# Tuning a minibinder against a Clostridium nucleoside deaminase

The target was a nucleoside deaminase from Clostridium, possibly a single domain of the full protein. Its site was a mostly helical surface where charged side chains lay beside a patch of leucines.

Target sequence: MFQYEKRFMDIAIEEAKKSLLLGEGSPFGAVIVDKDNNIISTGRNMMNKKFDVTSHGEIEAIRNATGKLKTLNLSNYVLYSSAEPCPMCKAAILWAKIPLIYYGTSSDDGDNAGISDKFIYEELNGGKNLRVKYIQKDREEAMKAYDLLKKSRK

Starting binder, 74 residues: SRLTELVDEAFDYISFIRNSKGGEKLADELTDLLFERVKKGKKEGEKAAVKAAEEMVALAGKVAEVVEEELARQ

Predicted structure:
């Protein structure tokens, strides 16, 4: 069973501070820890350095962990995040099967600091003023990739 | 980069200090100073930022040494 240890949150916060100080991105950091309290990976926001809108601290930590461990399954690990994960990072956490997140600041704290993910929640919840228009085209041609997938299963 | 390595090293010392008994306030003060000095250096250029980071590593290292000596007396 995982037990919260402040030292791992301190490391996540340090990663966040490094990202800001080095001009690499917004101040967000993360640490992935196993059940024996070994640090598996760290991550910090690298959006500006990499020109990669997906390079949040949580994403970097997950990429580093799965690459090191050679697995997509992180179900035996915990993620410490300096901030509540945004919807993109929550989806990545689900894809990685991470069962437990400790987080520091809330989404509301981020909003008050000028770093808001509310527009993402608004978009995902639907409504009349959506920012992204989705138009389906060539469905039957695109389905052919799934036909190949079925054939590769023998 | 050299600046990244020095900032990492400075934060290693700061983390050690933070985890010491009563070290949180001192670690916060060193963090604030690190930000102040490196940001000022970056406005002047990469070499100035590196020099500021080197000085902060030296300072944080000396503080960490004092903290380590205090722990050894316990």
């Amino acid at each position: 069973m995982f037990q919260y240890e402040k030292r791992f949150m301190d490391i996540a916060i340090e990663e966040a501070k490094k990202s800001l100080l080095l001009g690499e991105g917004s101040p967000f950091g993360a640490v992935i820890v196993d059940k024996d309290n070994n640090i598996i990976s760290t991550g910090r926001n690298m959006m500006n350095k990499k020109f990669d809108v997906t390079s949040h601290g949580e994403i970097e930590a997950i990429r580093n962990a799965t690459g090191k461990l050679k697995t997509l399954n992180l179900s035996n690990y915990v993620l410490y995040s300096s901030a509540e994960p945004c919807p993109m990072c929550k989806a990545a956490i689900l894809w990685a099967k991470i069962p437990l997140i400790y987080y520091g600041t809330s989404s509301d704290d981020g909003d008050n600091a000028g770093i808001s993910d509310k527009f993402i929640y608004e978009e995902l919840n639907g409504g009349k003023n959506l920012r992204v228009k989705y138009i389906q085209k060539d469905r039957e041609e695109a389905m052919k990739a799934y036909d190949l997938l079925k054939k590769s299963r023998k | 980069s050299r600046l990244t390595e020095l900032v990492d090293e400075a934060f290693d010392y700061i983390s050690f200090i933070r985890n010491s008994k009563g070290g949180e306030k001192l670690a916060d003060e060193l963090t604030d100073l690190l930000f102040e000095r490196v940001k000022k250096g970056k406005k002047e250029g990469e070499k100035a930022a590196v020099k500021a980071a080197e000085e902060m590593v030296a300072l944080a290292g000396k503080v960490a040494e004092v903290v380590e000596e205090e722990l050894a007396r316990q």

The charged part of the site included target Lys6, Asp10, Glu14, Lys17 and Lys18, along with Arg44 from a strand. Target Ile11 sat among these charges, while Leu20, Leu21 and Leu22 formed the hydrophobic patch, just before a loop. The binder met this surface with its first two helices.

Each round applied one or two swaps to the current lead, the best design up to that point. All structures and binding outcomes were predicted by computer, and none was measured.

## Round 1: p.Asp8Glu and p.Tyr13His

With p.Asp8Glu and p.Tyr13His, the binder was predicted to bind more strongly than the starting design. In binder helix 1, Asp8 had formed a salt bridge with target Lys18. Glu8, longer by a methylene, lay against Lys18 and paired with target Arg44 instead. Position 13 had no lasting target contact as either tyrosine or histidine. The added reach of glutamate was a plausible cause, but the swaps were not tested separately. Both were carried forward.

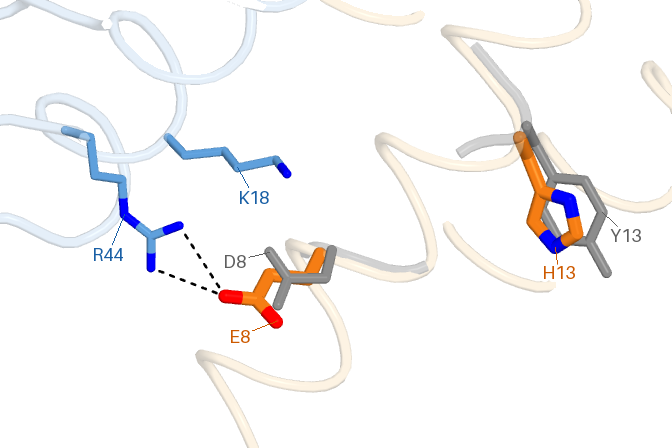
The p.Asp8Glu and p.Tyr13His swaps, with old side chains in gray, new ones in orange, and target Lys18 and Arg44 in blue. The close-ups each come from a single predicted structure, whose polar contacts are dashed; the text goes by what most predictions agree on, which may be fewer bonds.

## Round 2: p.Ser15Arg

Predicted binding after p.Ser15Arg was stronger. Ser15, in binder helix 1, had hydrogen-bonded to target Glu14. Arginine made a salt bridge with that glutamate and also rested against target Ile11. Its long hydrocarbon stem and charged tip probably suited this mixed surface well enough to outweigh the like charge of nearby target Lys18. The swap was kept.

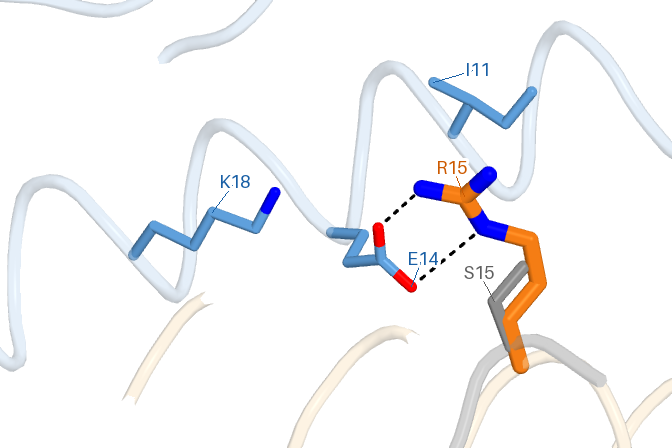
The p.Ser15Arg swap with target Ile11, Glu14 and Lys18.

## Round 3: p.Lys39Leu

The swap modeled here was p.Lys39Leu, and it appeared to enhance binding. In binder helix 2, Lys39 had only grazed target Leu21, whereas leucine settled against it. Binder Val7, Leu34, Phe35 and Val38 already gathered around that residue, so the gain likely came from covering it more fully with nonpolar surface. Leu39 became part of the current lead.

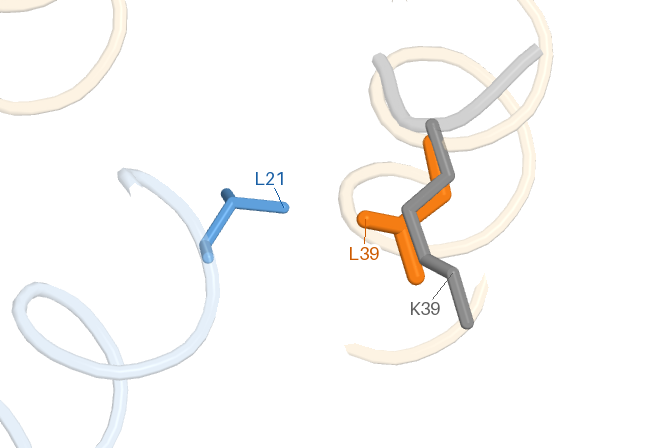
The p.Lys39Leu swap beside target Leu21.

## Round 4: p.Val7Ile and p.Glu24Tyr

Judged against the current lead, p.Val7Ile with p.Glu24Tyr diminished predicted binding. Ile7, in binder helix 1, touched target Leu21 and Leu22 as valine had. In helix 2, Tyr24 gave up the glutamate's salt bridge to target Lys6, lying against Lys6 and Asp10 and hydrogen-bonding to the latter.

Elsewhere, binder Glu8 gained a salt bridge with target Lys18 but approached the like charge of target Glu15, and binder Arg18 paired with target Glu14. The lost Lys6 pairing or the added bulk at position 7 could each have been responsible. Neither swap was kept.

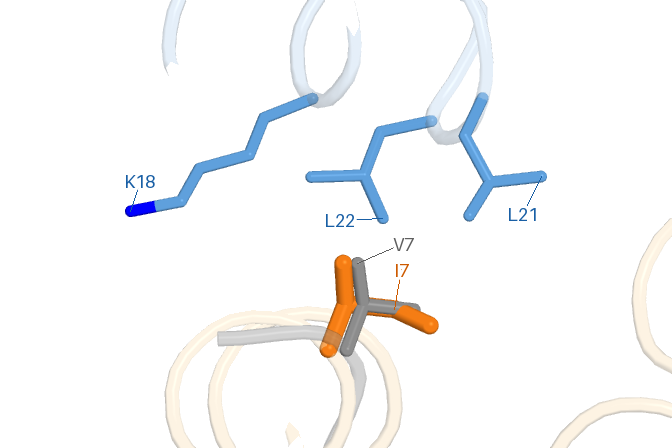
The p.Val7Ile swap with target Lys18, Leu21 and Leu22.

## Round 5: p.Leu34Met

Under p.Leu34Met, computed binding was essentially unaffected. Methionine, in binder helix 2, maintained the contact that leucine had made with target Leu21. One nonpolar side chain apparently stood in for another of similar size, and the current lead retained Leu34.

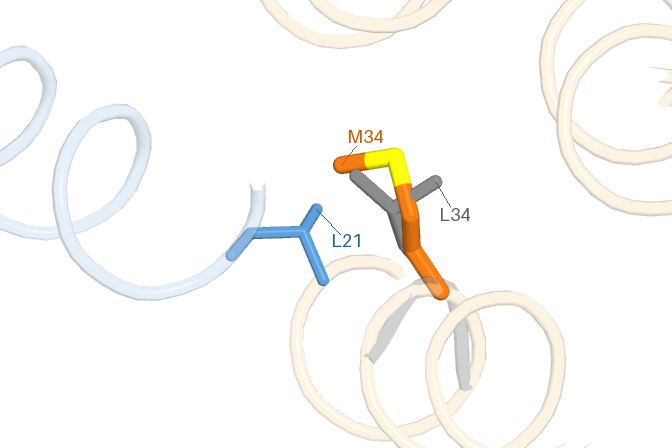
The p.Leu34Met swap beside target Leu21.

## Round 6: p.Val38Tyr

The binder carrying p.Val38Tyr was predicted to bind more weakly than the current lead. Like valine, the tyrosine in helix 2 touched target Leu21. However, binder Leu3 and Thr4 lost contact with target Leu22, and binder Lys42 lost its hydrogen bond to the backbone of target Leu21. The large ring may have propped open this end of the interface, preserving its own contact at the expense of others. Val38 stayed.

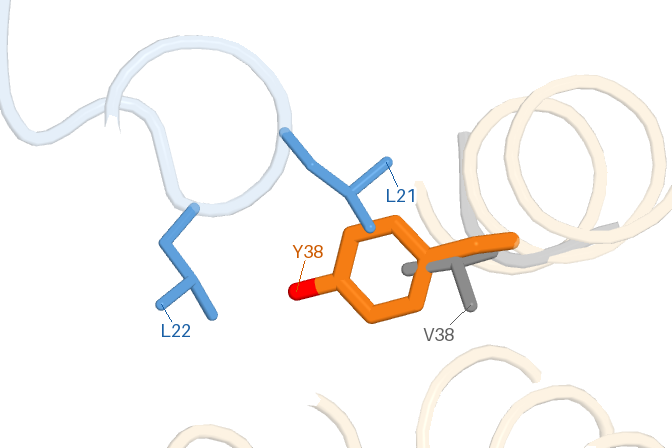
The p.Val38Tyr swap with target Leu21 and Leu22.

## Round 7: p.Asp32Asn

Modeled binding after p.Asp32Asn was about the same. Neither side chain at this position in binder helix 2 engaged the target consistently, so removing the negative charge probably disturbed little. The swap was not adopted.

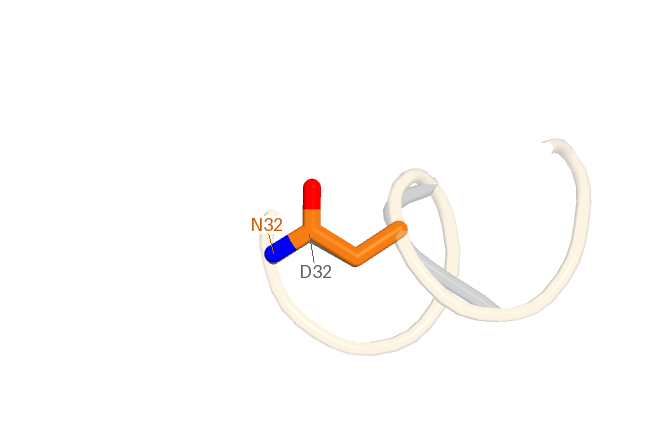
The p.Asp32Asn swap, with no target residue near enough to draw.

## Round 8: p.Ala58Glu and p.Glu68Lys

This round modeled p.Ala58Glu with p.Glu68Lys, and the pair appeared to leave binding largely unaffected. Both positions lay in binder helix 3 and lacked stable target contacts before and after. Binder Asp12 came close to the like charge of target Glu14, with no evident net cost. The current lead was unchanged.

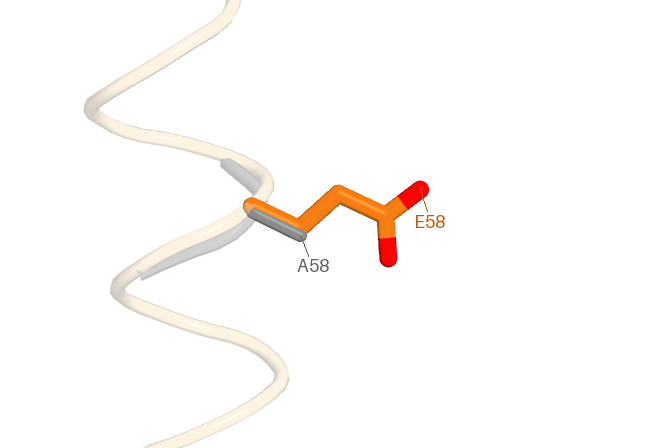
The p.Ala58Glu swap, with no target residue within drawing range.

## Round 9: p.Glu24Tyr and p.Leu39Glu

Relative to the current lead, p.Glu24Tyr with p.Leu39Glu conferred weaker predicted binding. Both sat in binder helix 2. Tyr24 again traded the salt bridge with target Lys6 for contact with Lys6 and Asp10 and a hydrogen bond to Asp10, while binder Arg18 again paired with target Glu14. Glu39 still touched target Leu21, but brought a charge to the hydrophobic patch.

Either swap could have hurt. Tyr24 had now appeared in two unfavorable variants, though never alone, and leucine had already outperformed a charged residue at position 39. Both swaps were dropped.

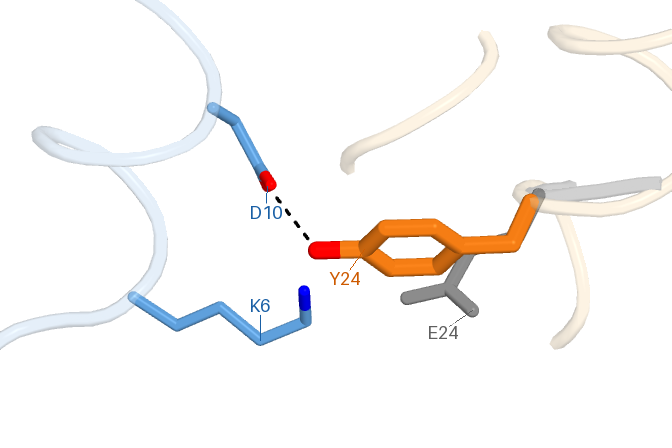
The p.Glu24Tyr swap with target Lys6 and Asp10.

## Round 10: p.Leu34Tyr

Under p.Leu34Tyr, predicted binding was far worse. Binder Leu34 had rested against target Leu21, but tyrosine found no persistent contact. Binder Glu8 also gained a salt bridge with target Lys18 and moved near the negative charge of target Glu15. Since flexible methionine had been tolerated, the likely difficulty was fitting a bulky, rigid ring into the same space. Leu34 remained.

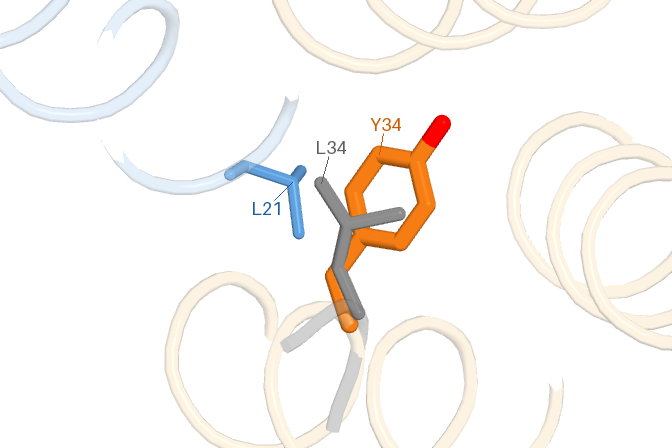
The p.Leu34Tyr swap with target Leu21.

## Round 11: p.Glu8Lys and p.Phe11Leu

With p.Glu8Lys and p.Phe11Leu, the binder was expected to bind far more weakly than the current lead. In helix 1, Glu8 had touched target Lys18 and paired with target Arg44, while Phe11 had lain across target Glu14, Lys17 and Lys18. The variant could not be placed reliably on the target, so its contacts were unknown. Lysine might have been repelled by the positive target residues, and leucine might have covered less surface than the ring, but these effects could not be separated. Neither swap was kept.

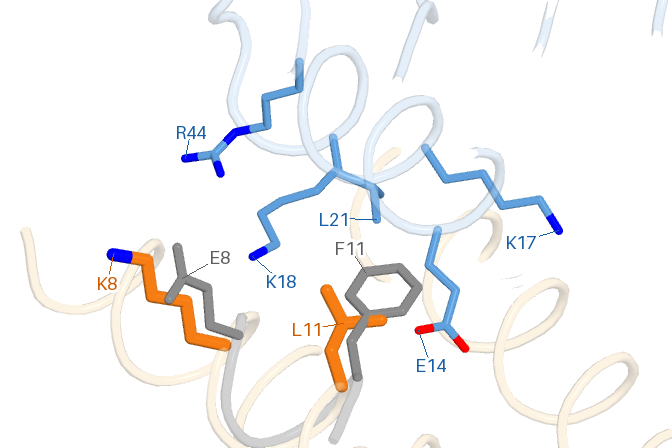
The p.Phe11Leu and p.Glu8Lys swaps with target Glu14, Lys17, Lys18, Leu21 and Arg44.

## Round 12: p.Val66Lys

Computed binding after p.Val66Lys was much the same. This position in binder helix 3 had no regular partner on the target with either residue, which probably explained why a marked change in chemistry mattered so little. The current lead kept Val66.

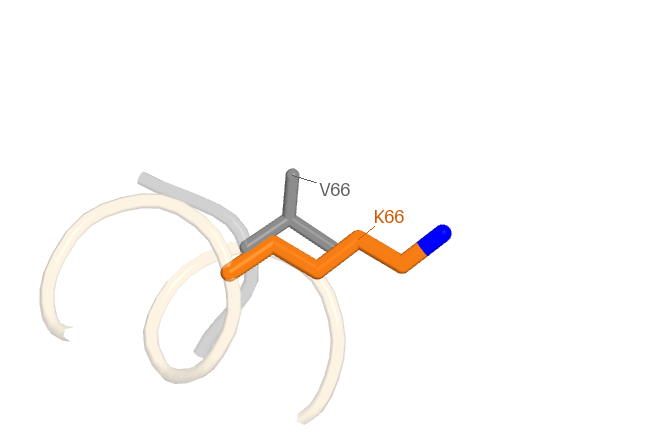
The p.Val66Lys swap, with no target residue close enough to show.

## Round 13: p.Thr31Asp and p.Phe35Tyr

The swaps modeled here were p.Thr31Asp and p.Phe35Tyr, and together they appeared to impair binding severely. In binder helix 2, Thr31 had only brushed target Lys17, and aspartate formed a salt bridge with it. Binder Phe35 had contacted target Lys17, Leu20 and Leu21. Tyrosine kept Lys17 and Leu21 and added a hydrogen bond to the Lys17 backbone, but lost Leu20. Binder Arg15 also stopped lying against target Glu14.

Polar groups must shed water to enter an interface, and the new bonds may not have repaid that cost and the lost packing. Neither swap could be blamed individually, and both were discarded.

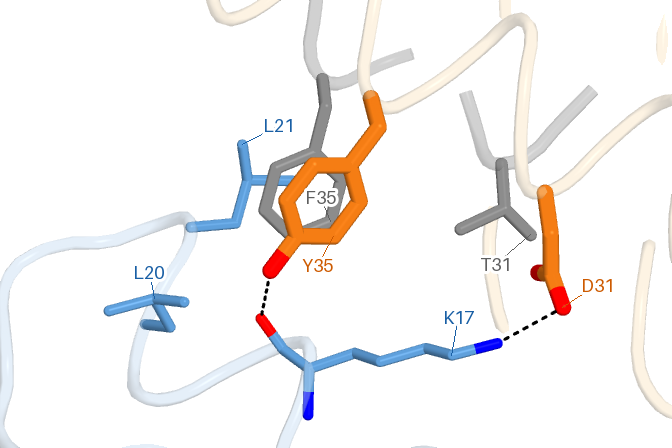
The p.Phe35Tyr and p.Thr31Asp swaps with target Lys17, Leu20 and Leu21.

## Round 14: p.Glu44Lys

Judged against the current lead, p.Glu44Lys conferred no appreciable change in predicted binding. Binder position 44, in helix 2, made no sustained contact with either charge, so the target seemed indifferent to the reversal. The swap was left out.

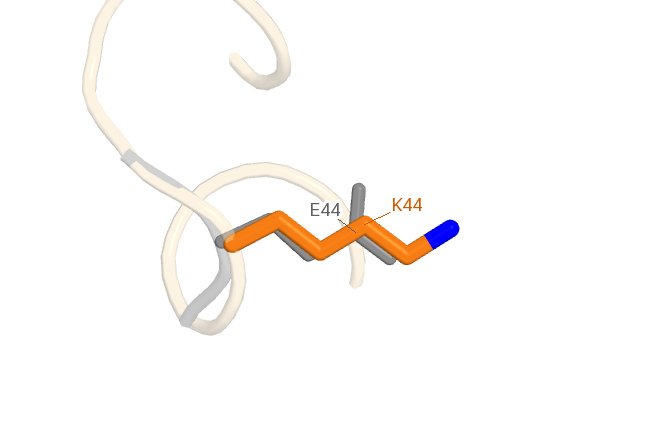
The p.Glu44Lys swap, with no target residue near enough to appear.

## Round 15: p.Glu68Lys

Under p.Glu68Lys alone, modeled binding was practically unaffected. Neither residue at this position in binder helix 3 held a target contact, in agreement with round 8, where the swap had a partner. Glu68 was retained.

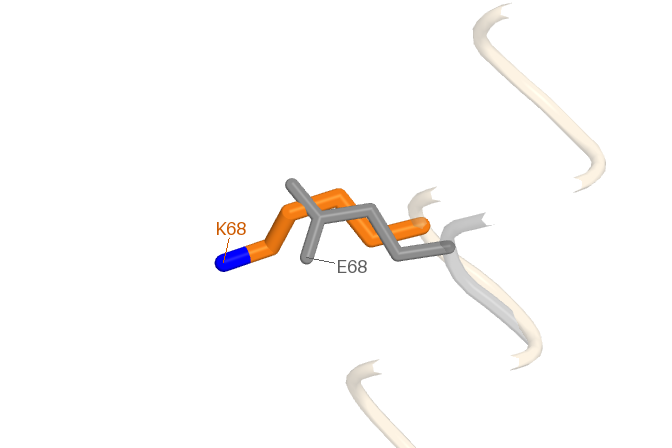
The p.Glu68Lys swap, with the target too distant to draw.

## Round 16: p.Phe11Lys

The binder bearing p.Phe11Lys was predicted to bind far more weakly than the current lead. No dependable bound arrangement emerged, so only the old contacts could be interpreted. The ring of binder Phe11 had lain over target Glu14, Lys17 and Lys18, presumably along their hydrocarbon stems. Lysine would have removed that broad surface and set a positive charge beside the target lysines. Phe11 stayed.

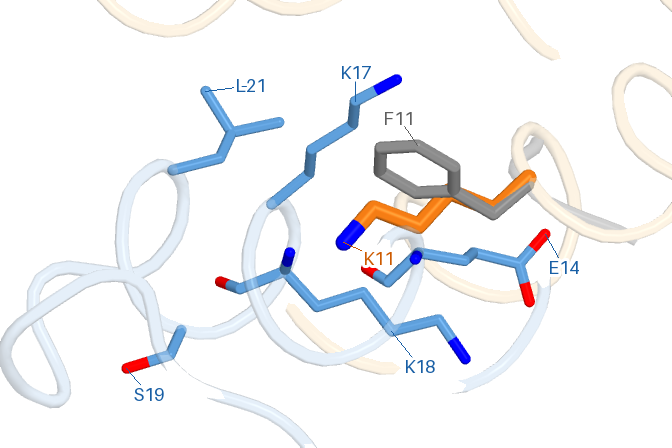
The p.Phe11Lys variant laid onto the earlier design's pose, with target Glu14, Lys17, Lys18, Ser19 and Leu21.

## Round 17: p.Leu34Glu

Predicted binding after p.Leu34Glu was about the same. Despite its charge, binder Glu34 preserved the contact with target Leu21, perhaps using its methylenes while its carboxylate faced water. Taken with methionine and tyrosine, this suggested that fit mattered more than strict hydrophobicity here. The current lead again kept leucine.

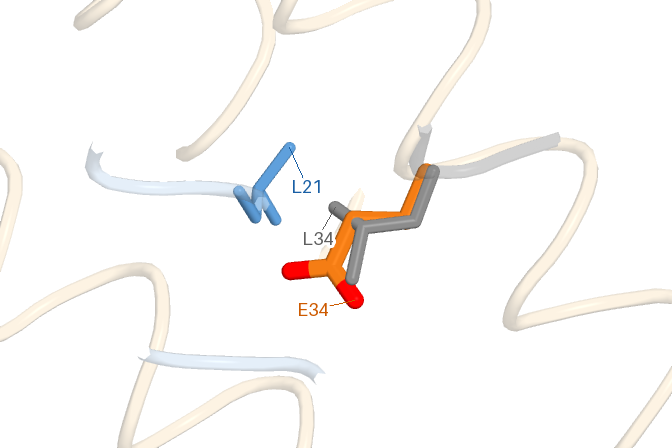
The p.Leu34Glu swap beside target Leu21.

## Round 18: p.Phe11His

The swap modeled in this case was p.Phe11His, and it appeared to impair binding greatly. The variant's placement was too uncertain to tell what replaced the phenylalanine's contacts with target Glu14, Lys17 and Lys18. Histidine is aromatic but smaller and more polar, so a ring alone seemed insufficient at this spot in binder helix 1. The swap was rejected.

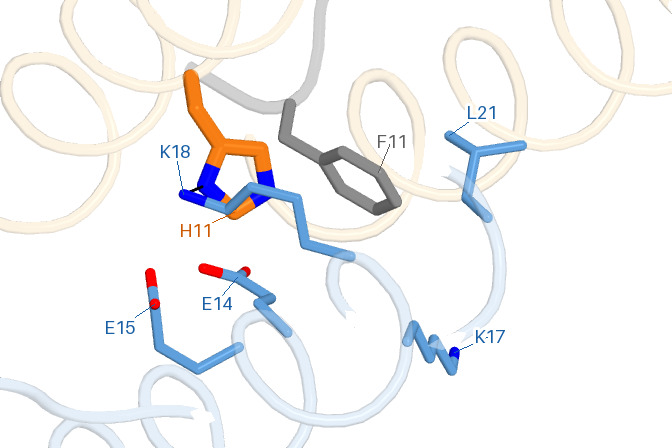
The p.Phe11His swap with target Glu14, Glu15, Lys17, Lys18 and Leu21.

## The final design: p.Asp8Glu, p.Tyr13His, p.Ser15Arg and p.Lys39Leu

The best design overall was the one reached in round 3. Its predicted binding was far better than that of the starting binder, and its interface was modeled with confidence.

Final sequence: SRLTELVEEAFDHIRFIRNSKGGEKLADELTDLLFERVLKGKKEGEKAAVKAAEEMVALAGKVAEVVEEELARQ

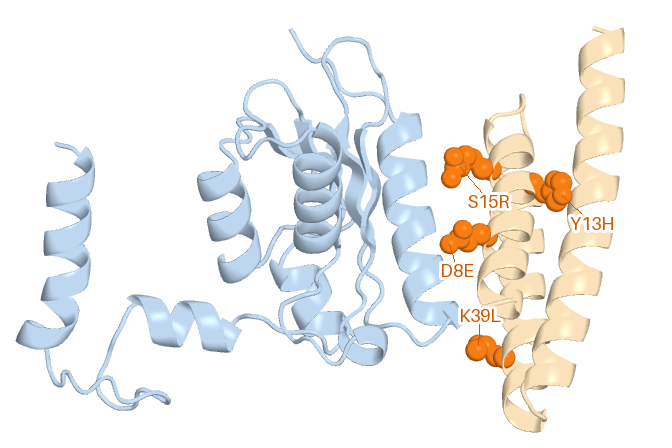
The whole final complex, with the target in pale blue, the binder in pale orange, and side chains that differ from the start as orange spheres.

## What this target wants from a binder

The predictions favored a close-fitting, mostly nonpolar surface around the target's leucine patch. Binder Val7, Leu34, Phe35, Val38 and Leu39 surrounded target Leu21, and binder Lys42 hydrogen-bonded to its backbone. Binder Leu3, Thr4 and Val7 covered target Leu22. Leucine was preferred to lysine at binder position 39, while position 34 also accepted methionine or glutamate. Tyrosine was best avoided at 34 and 38, as was Tyr35 combined with Asp31.

Over the charged stretch, the predictions strongly favored phenylalanine at binder position 11. Lysine and histidine each fared far worse, as did leucine combined with Lys8. Around that ring, the favored design placed long charged side chains opposite complementary ones: binder Arg15 with target Glu14, binder Glu8 with target Arg44, and binder Glu24 with target Lys6. Of these, only Arg15 was supported by a swap made alone.

Swaps at binder positions 32, 44, 58, 66 and 68, which lacked lasting target contacts, offered no predicted gain. The predictions instead favored keeping binder Phe11, matching the target's charges, and covering target Leu21 without crowding it.